The starting design was a nanobody directed at the acyl carrier protein of Synechococcus sp., a small, acidic protein that carries growing fatty acid chains.

Target sequence: MSQEILEKVRSIVAEQLSVDAAEVKPESNFQNDLGADSLDTVELVMALEEAFDIEIPDEAAEGIATVGDAVSYIQEKKG

Starting nanobody: DVQLVESGGGLVQPGGSLRLSCAASESISSVKYEAWYRQGPGEQRELVAVITRSGKAFYADSVKGRFTISRDNAKNMVYLLMSNLRPEDTAVYYCNRLRGNPWGQGTQVTVSS

Backbone model:
């Protein structure tokens, strides 16, 4: 897992969901652990696409439930 | 950039319904996210609903179950059907894309007895 990607994702998630970055761990679930609602999730996906200059299709976004899922997807698209 | 023109607003009593329309100057078929925002008096503009290219819709908790976003790619239209309207829904409503498009004039919705 790229530490650079993880730290950037953690920062974006903390900002978008208004949580302390210390609470944002690879195993953290956006809805269950970090309090995201459905609009929060859409805005988060968009923020990640913009920050990393990638596309996240709807079907891929449905599979991104945790911070680690997001990092893994980004690593796959950047690599 | 695409020109977006909102319409369909008006004065309506509480419990009433309106359908807002958003006409785009160019094809929307490839646009990933279409959205409706609103801005009430003295408030910041807030996201109300989003629809994806595949047609999946997402809503703010305050409007869930009352509003329906839809899109018609053939007509380059995005719609917001608003039901069971409340005074707190009073705002100027804007359609936009979630990525870097200028705001239109908006359409005023006023819910008042």

All the structures and effects on binding described here came from computation rather than experiment. Residues are numbered sequentially along each chain, without an antibody numbering scheme.

The nanobody sat on a hydrophobic patch bordered by acids. Its Tyr33 in CDR1, Leu47 in the framework, Val50 and Phe58 in CDR2, and Leu98 and Arg99 in CDR3 together covered the target's helical Leu39, Val42 and Met46. Around that patch, the binder's Lys32 and Lys56 paired with the target's Glu49 and Glu62, respectively, while Thr52 and Ser54 hydrogen-bonded to the target's Asp58.

## Round 1: Lys32 and Phe58

The first round combined p.Lys32Ile in CDR1 with p.Phe58His in CDR2, and the variant was predicted to bind worse than the start. Lys32 had made a salt bridge to the target's Glu49 and a hydrogen bond to the backbone of its Ile56, neither of which an isoleucine side chain can form. Phe58 had rested on the target's Ser38 and Val42. The variant had no reliable pose, and the blame could not be divided between the substitutions.

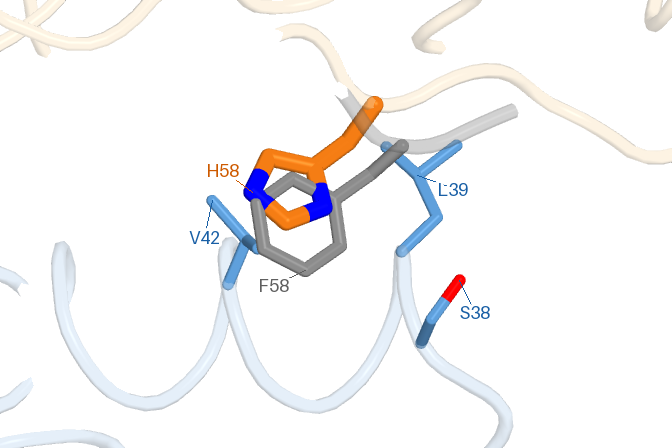
The p.Phe58His substitution beside target Ser38, Leu39 and Val42, with the old side chain in gray, the new one in orange and target residues in blue. Here and below, any dashes link polar atoms that lie close in one sampled model; the text goes by what most predictions agree on, which may be fewer bonds.

## Round 2: Lys32

On its own, p.Lys32Leu was predicted to diminish binding. Leucine offered a hydrocarbon chain but no charged tip for the target's Glu49 or Ile56 backbone. The nanobody could no longer be placed with confidence, which suggested that those polar contacts helped anchor it.

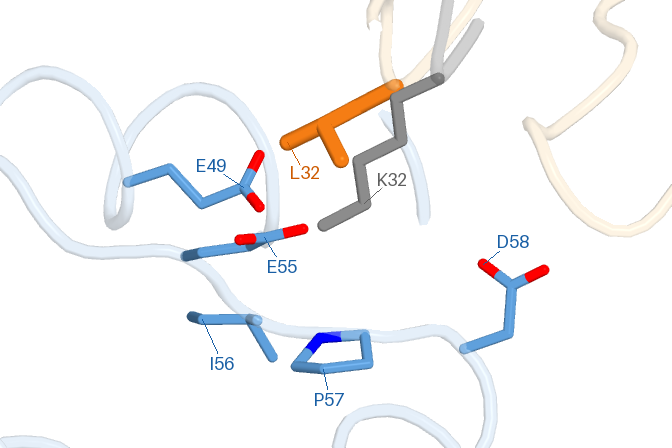
The p.Lys32Leu substitution near target Glu49 and the loop from Glu55 to Asp58.

## Round 3: Thr52 and Tyr59

Two CDR2 substitutions, p.Thr52Glu and p.Tyr59Phe, gave a design predicted to bind worse than the start. Thr52 had hydrogen-bonded to the target's Asp58, whereas Tyr59 had only grazed the target's Ser38 and Leu39. Putting an acid opposite an acid was a plausible cause, although no dependable pose emerged to show it.

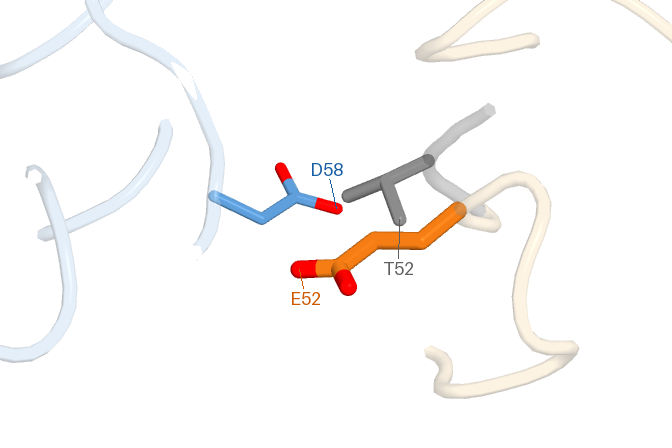
The p.Thr52Glu substitution beside target Asp58.

## Round 4: Tyr33, Lys56 and Leu98

Changing all three CDRs with p.Tyr33Val, p.Lys56Ile and p.Leu98Glu was predicted to diminish binding. Tyr33 had covered the target's Val42 and Met46, Leu98 had leaned on the same methionine, and Lys56 had paired with the target's Glu62. The new pose was uncertain. Lost bulk, a lost salt bridge or a new charge beside the hydrophobic patch could each have contributed.

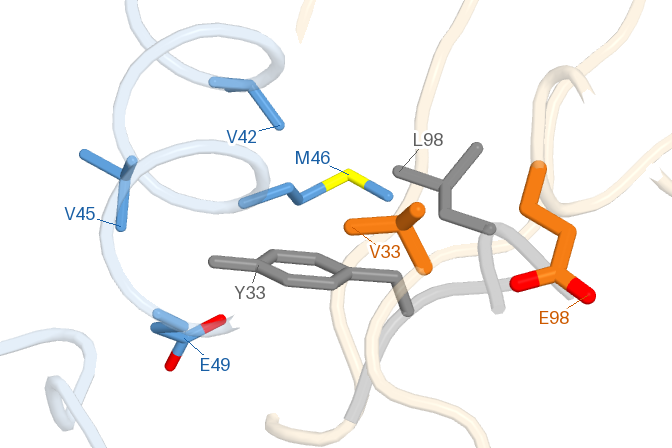
The p.Tyr33Val and p.Leu98Glu substitutions with target Val42, Val45, Met46 and Glu49.

## Round 5: Arg99 and Asn101

In CDR3, p.Arg99Asn and p.Asn101Glu left predicted binding about the same. Arg99 had lain against the target's Met46, which the shorter asparagine scarcely reached, and position 101 made no lasting contact in either form. That arginine contact seemed dispensable in this setting, and the start remained the best design so far.

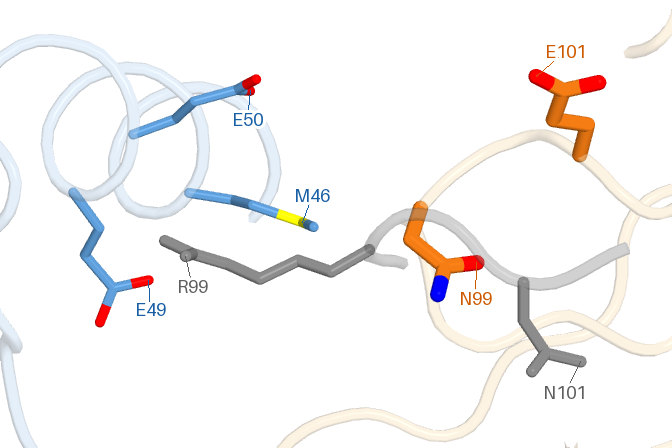
The p.Arg99Asn and p.Asn101Glu substitutions with target Met46, Glu49 and Glu50.

## Round 6: Lys32

With p.Lys32Arg, the nanobody was predicted to bind about as well as before. Arginine kept the salt bridge to the target's Glu49 and, on the target's loop, traded the Ile56 backbone bond for packing against Glu55. Set beside leucine in round 2, this pointed to positive charge as the useful property. Lysine stayed.

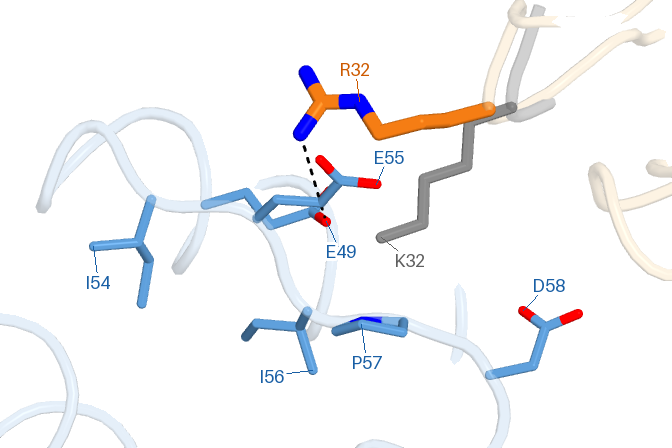
The p.Lys32Arg substitution near target Glu49 and the stretch from Ile54 to Asp58.

## Round 7: Phe58

A single CDR2 substitution, p.Phe58Thr, was predicted to boost binding. Phenylalanine had touched the target's Ser38 and Val42; threonine kept both and also reached Leu39. The small, branched side chain may have let this part of the nanobody settle closer to the helix than the ring allowed. This became the best design so far.

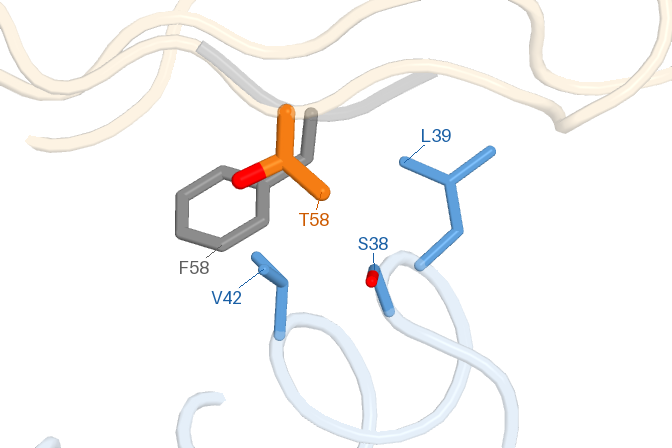
The p.Phe58Thr substitution against target Ser38, Leu39 and Val42.

## Round 8: Arg53, Ser54 and Lys56

Next came p.Arg53Ser, p.Ser54Gly and p.Lys56Leu in CDR2, and the result was predicted to bind better than the round 7 design. Position 53 lost a salt bridge to the target's Glu55, and position 54 lost its hydrogen bond to the target's Asp58. Leu56 packed against the target's Asp58 and Glu62, giving up lysine's salt bridge to the latter.

Elsewhere, the binder's Asp61 no longer sat close to the like-charged Asp37 of the target. Relief of that repulsion, or a better fit of the loop, may have outweighed the lost polar contacts. All three substitutions were carried forward, with no way to credit any one.

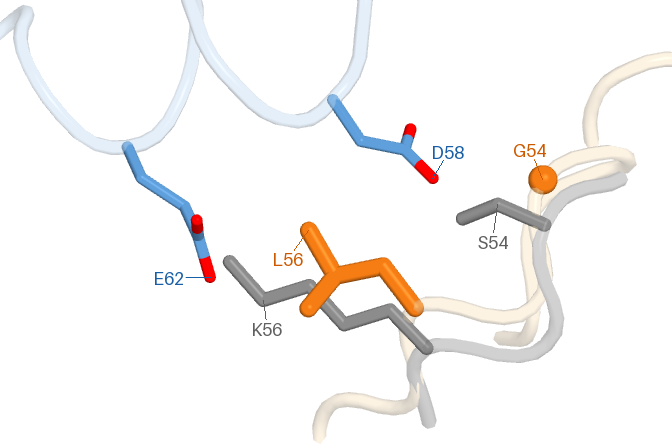
The p.Lys56Leu and p.Ser54Gly substitutions with target Asp58 and Glu62.

## Round 9: Lys32 and Tyr33

The CDR1 pair p.Lys32Ile and p.Tyr33Thr was predicted to diminish binding sharply. In the best design so far, both residues held the target's Glu49, lysine by a salt bridge and tyrosine by a hydrogen bond, while the ring covered the target's Val42 and Met46. The variant found no convincing pose, perhaps because it had shed charge and aromatic bulk together.

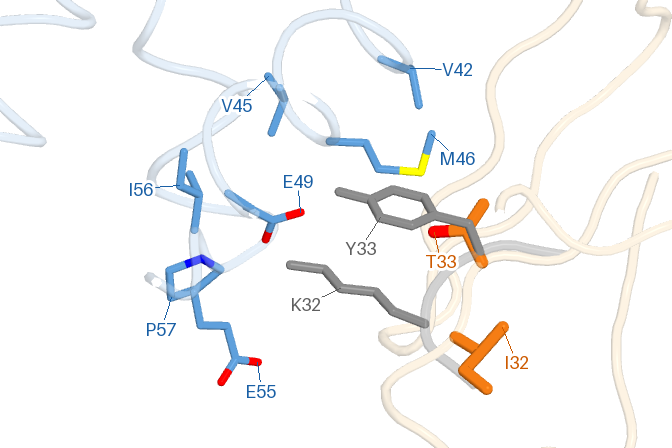
The p.Tyr33Thr and p.Lys32Ile substitutions, laid onto the earlier design's pose, near target Val42, Met46, Glu49 and Ile56.

## Round 10: Glu34 and Ala57

A design carrying p.Glu34Leu in CDR1 and p.Ala57Gln in CDR2 was predicted to bind far better. Neither position touched the target steadily before or after, so direct contacts did not explain the gain.

The visible change was at the binder's Arg99, which left the target's Glu50 for a salt bridge with Glu43 and a hydrogen bond with Gln16. Removing Glu34 may have freed that arginine to move, or eased repulsion from an acidic target, but neither substitution was tested alone. Both entered the best design so far.

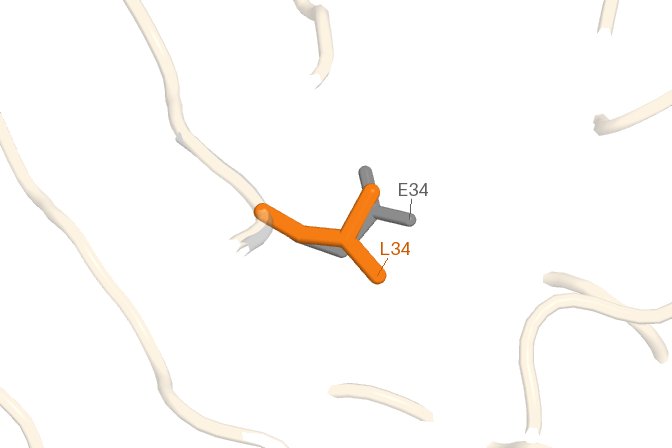
The p.Glu34Leu substitution, with no target residue near enough to be drawn.

## Round 11: Leu56

Predicted binding hardly moved with p.Leu56Met. Methionine stayed against the target's Asp58 but lost leucine's contact with Glu62, suggesting some latitude in nonpolar shape at this CDR2 position. Leucine was retained.

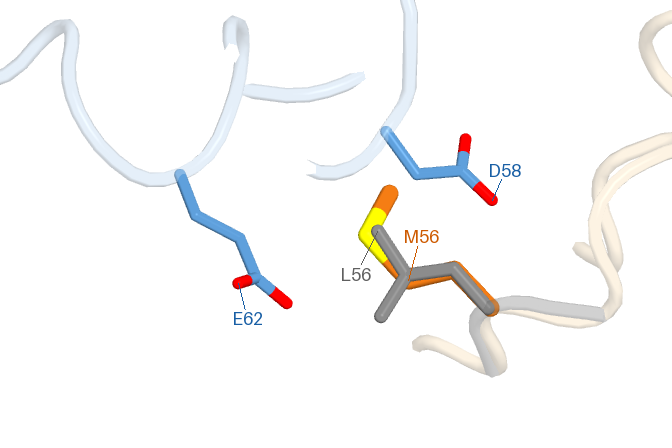
The p.Leu56Met substitution beside target Asp58 and Glu62.

## Round 12: Thr58 and Arg99

Together, p.Thr58Val in CDR2 and p.Arg99Tyr in CDR3 were predicted to diminish binding greatly. Valine met the same target residues as threonine. Tyrosine hydrogen-bonded to the target's Gln16 and Glu43 and still touched Met46, but could not replace arginine's salt bridge to Glu43. The binder's Leu56 also slipped off the target's Glu62. The lost charge was a likely contributor, although the missing threonine hydroxyl could also have mattered.

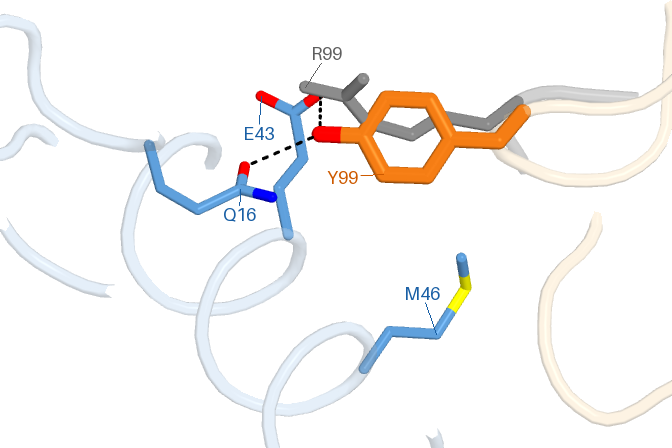
The p.Arg99Tyr substitution among target Gln16, Glu43 and Met46.

## Round 13: Tyr33 and Gly55

With p.Tyr33Phe in CDR1 and p.Gly55Ile in CDR2, the nanobody was predicted to bind far worse. Phenylalanine still covered the target's Val42 and Met46 but, lacking a hydroxyl, lost the hydrogen bond and packing with Glu49. Ile55, like glycine, only brushed the target's Asp58, yet its neighbour Leu56 lost contact with the target's Glu62. A branched residue in place of flexible glycine may have strained the loop.

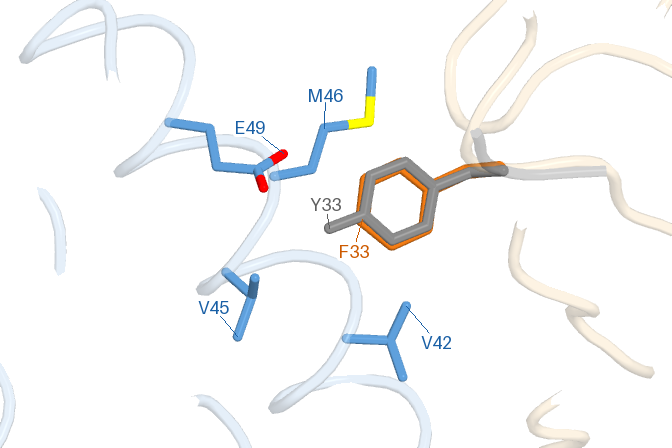
The p.Tyr33Phe substitution with target Val42, Val45, Met46 and Glu49.

## Round 14: Lys32, Gly55 and Leu98

The combination of p.Lys32Met, p.Gly55Ser and p.Leu98Phe, one in each CDR, was predicted to diminish binding severely. Methionine had roughly lysine's reach but no charge for the target's Glu49. Phenylalanine may have crowded the target's Glu43 and Met46, where Leu98 had fitted, and serine may have restricted CDR2. Without a trustworthy pose, these remained inferences.

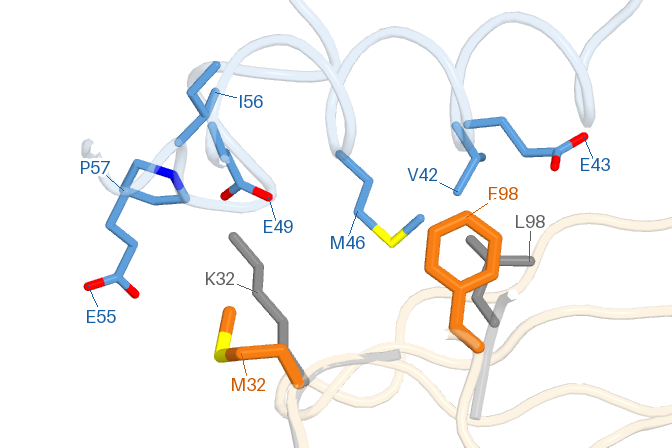
The p.Leu98Phe and p.Lys32Met substitutions, laid onto the earlier design's pose, near target Glu43, Met46, Glu49 and Ile56.

## Round 15: Tyr33 and Gly55

When p.Tyr33Phe was paired with p.Gly55Met, the variant was predicted to bind worse than the best design so far. Again the ring kept the target's Val42 and Met46 and lost Glu49, while position 55 merely skimmed the target's Asp58. This time Leu56 kept its contacts, and Lys32 gained packing against the target's Glu49. The milder loss than in round 13 suggested that the loop tolerated methionine more readily than isoleucine. Both rounds replaced Gly55, so neither isolated the tyrosine hydroxyl.

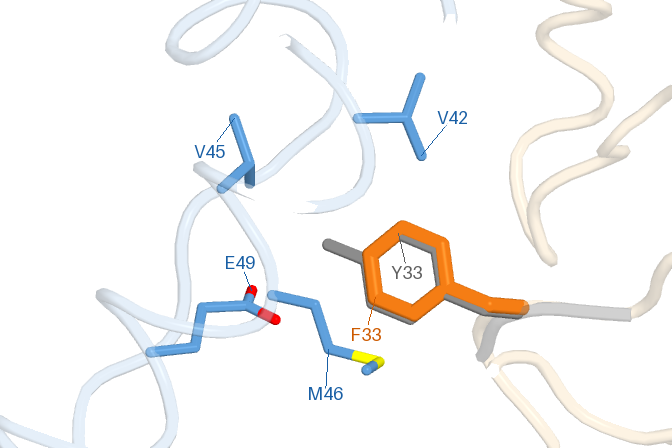
The p.Tyr33Phe substitution facing target Val42, Val45, Met46 and Glu49.

## Round 16: Tyr33, Leu56 and Arg99

Introducing p.Tyr33Asn, p.Leu56Phe and p.Arg99Lys across the three CDRs gave a nanobody predicted to bind far worse. Asparagine had no ring to cover the target's Val42 and Met46, and phenylalanine added bulk where leucine had met the target's Asp58 and Glu62. Lysine kept the charge but lacked arginine's broad head, which had linked the target's Gln16 and Glu43. The pose was too uncertain to show what replaced those contacts.

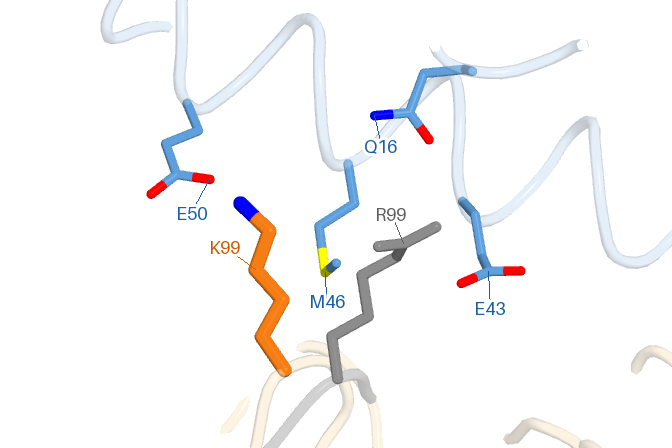
The p.Arg99Lys substitution, laid onto the earlier design's pose, near target Gln16, Glu43, Met46 and Glu50.

## The overall design and its lessons

The best design overall came from round 10. It carried p.Glu34Leu, p.Arg53Ser, p.Ser54Gly, p.Lys56Leu, p.Ala57Gln and p.Phe58Thr, had a confidently modelled interface, and was predicted to bind far better than the start.

Final nanobody: DVQLVESGGGLVQPGGSLRLSCAASESISSVKYLAWYRQGPGEQRELVAVITSGGLQTYADSVKGRFTISRDNAKNMVYLLMSNLRPEDTAVYYCNRLRGNPWGQGTQVTVSS

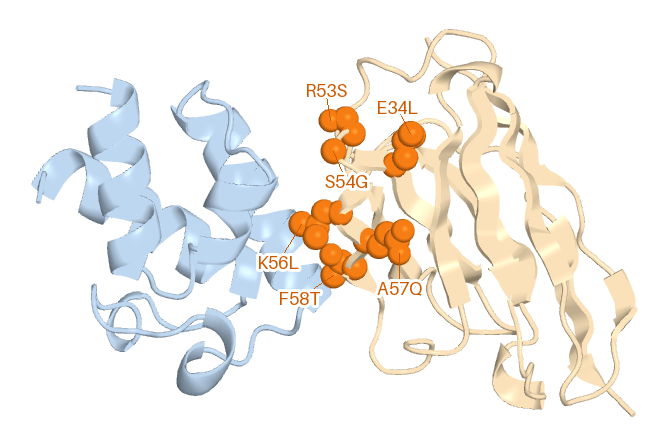
The whole final complex, with the target in pale blue, the binder in pale orange and the side chains that differ from the start as orange spheres.

The predictions favored a binder that covered the target's Leu39, Val42 and Met46 with an aromatic Tyr33, aliphatic Leu47, Val50 and Leu98, and a compact Thr58, the only substitution shown to help on its own. Around that patch, they favored well-placed partners for the acids: a positive residue at 32 for the target's Glu49, a small hydrogen-bond donor such as Thr52 for its Asp58 and, in the final arrangement, Arg99 for its Glu43 and Gln16.

More salt bridges were not always better, since CDR2 improved while giving them up, and position 56 accepted leucine or methionine. Positions without steady contacts mattered too, as Leu34 and Gln57 showed together.

The clearest thing to avoid was an uncharged residue at binder position 32. On evidence from combined substitutions only, the predictions also argued against replacing Tyr33, Gly55 or Leu98, placing an acid at 52, or exchanging Arg99 once it had engaged the target's Glu43.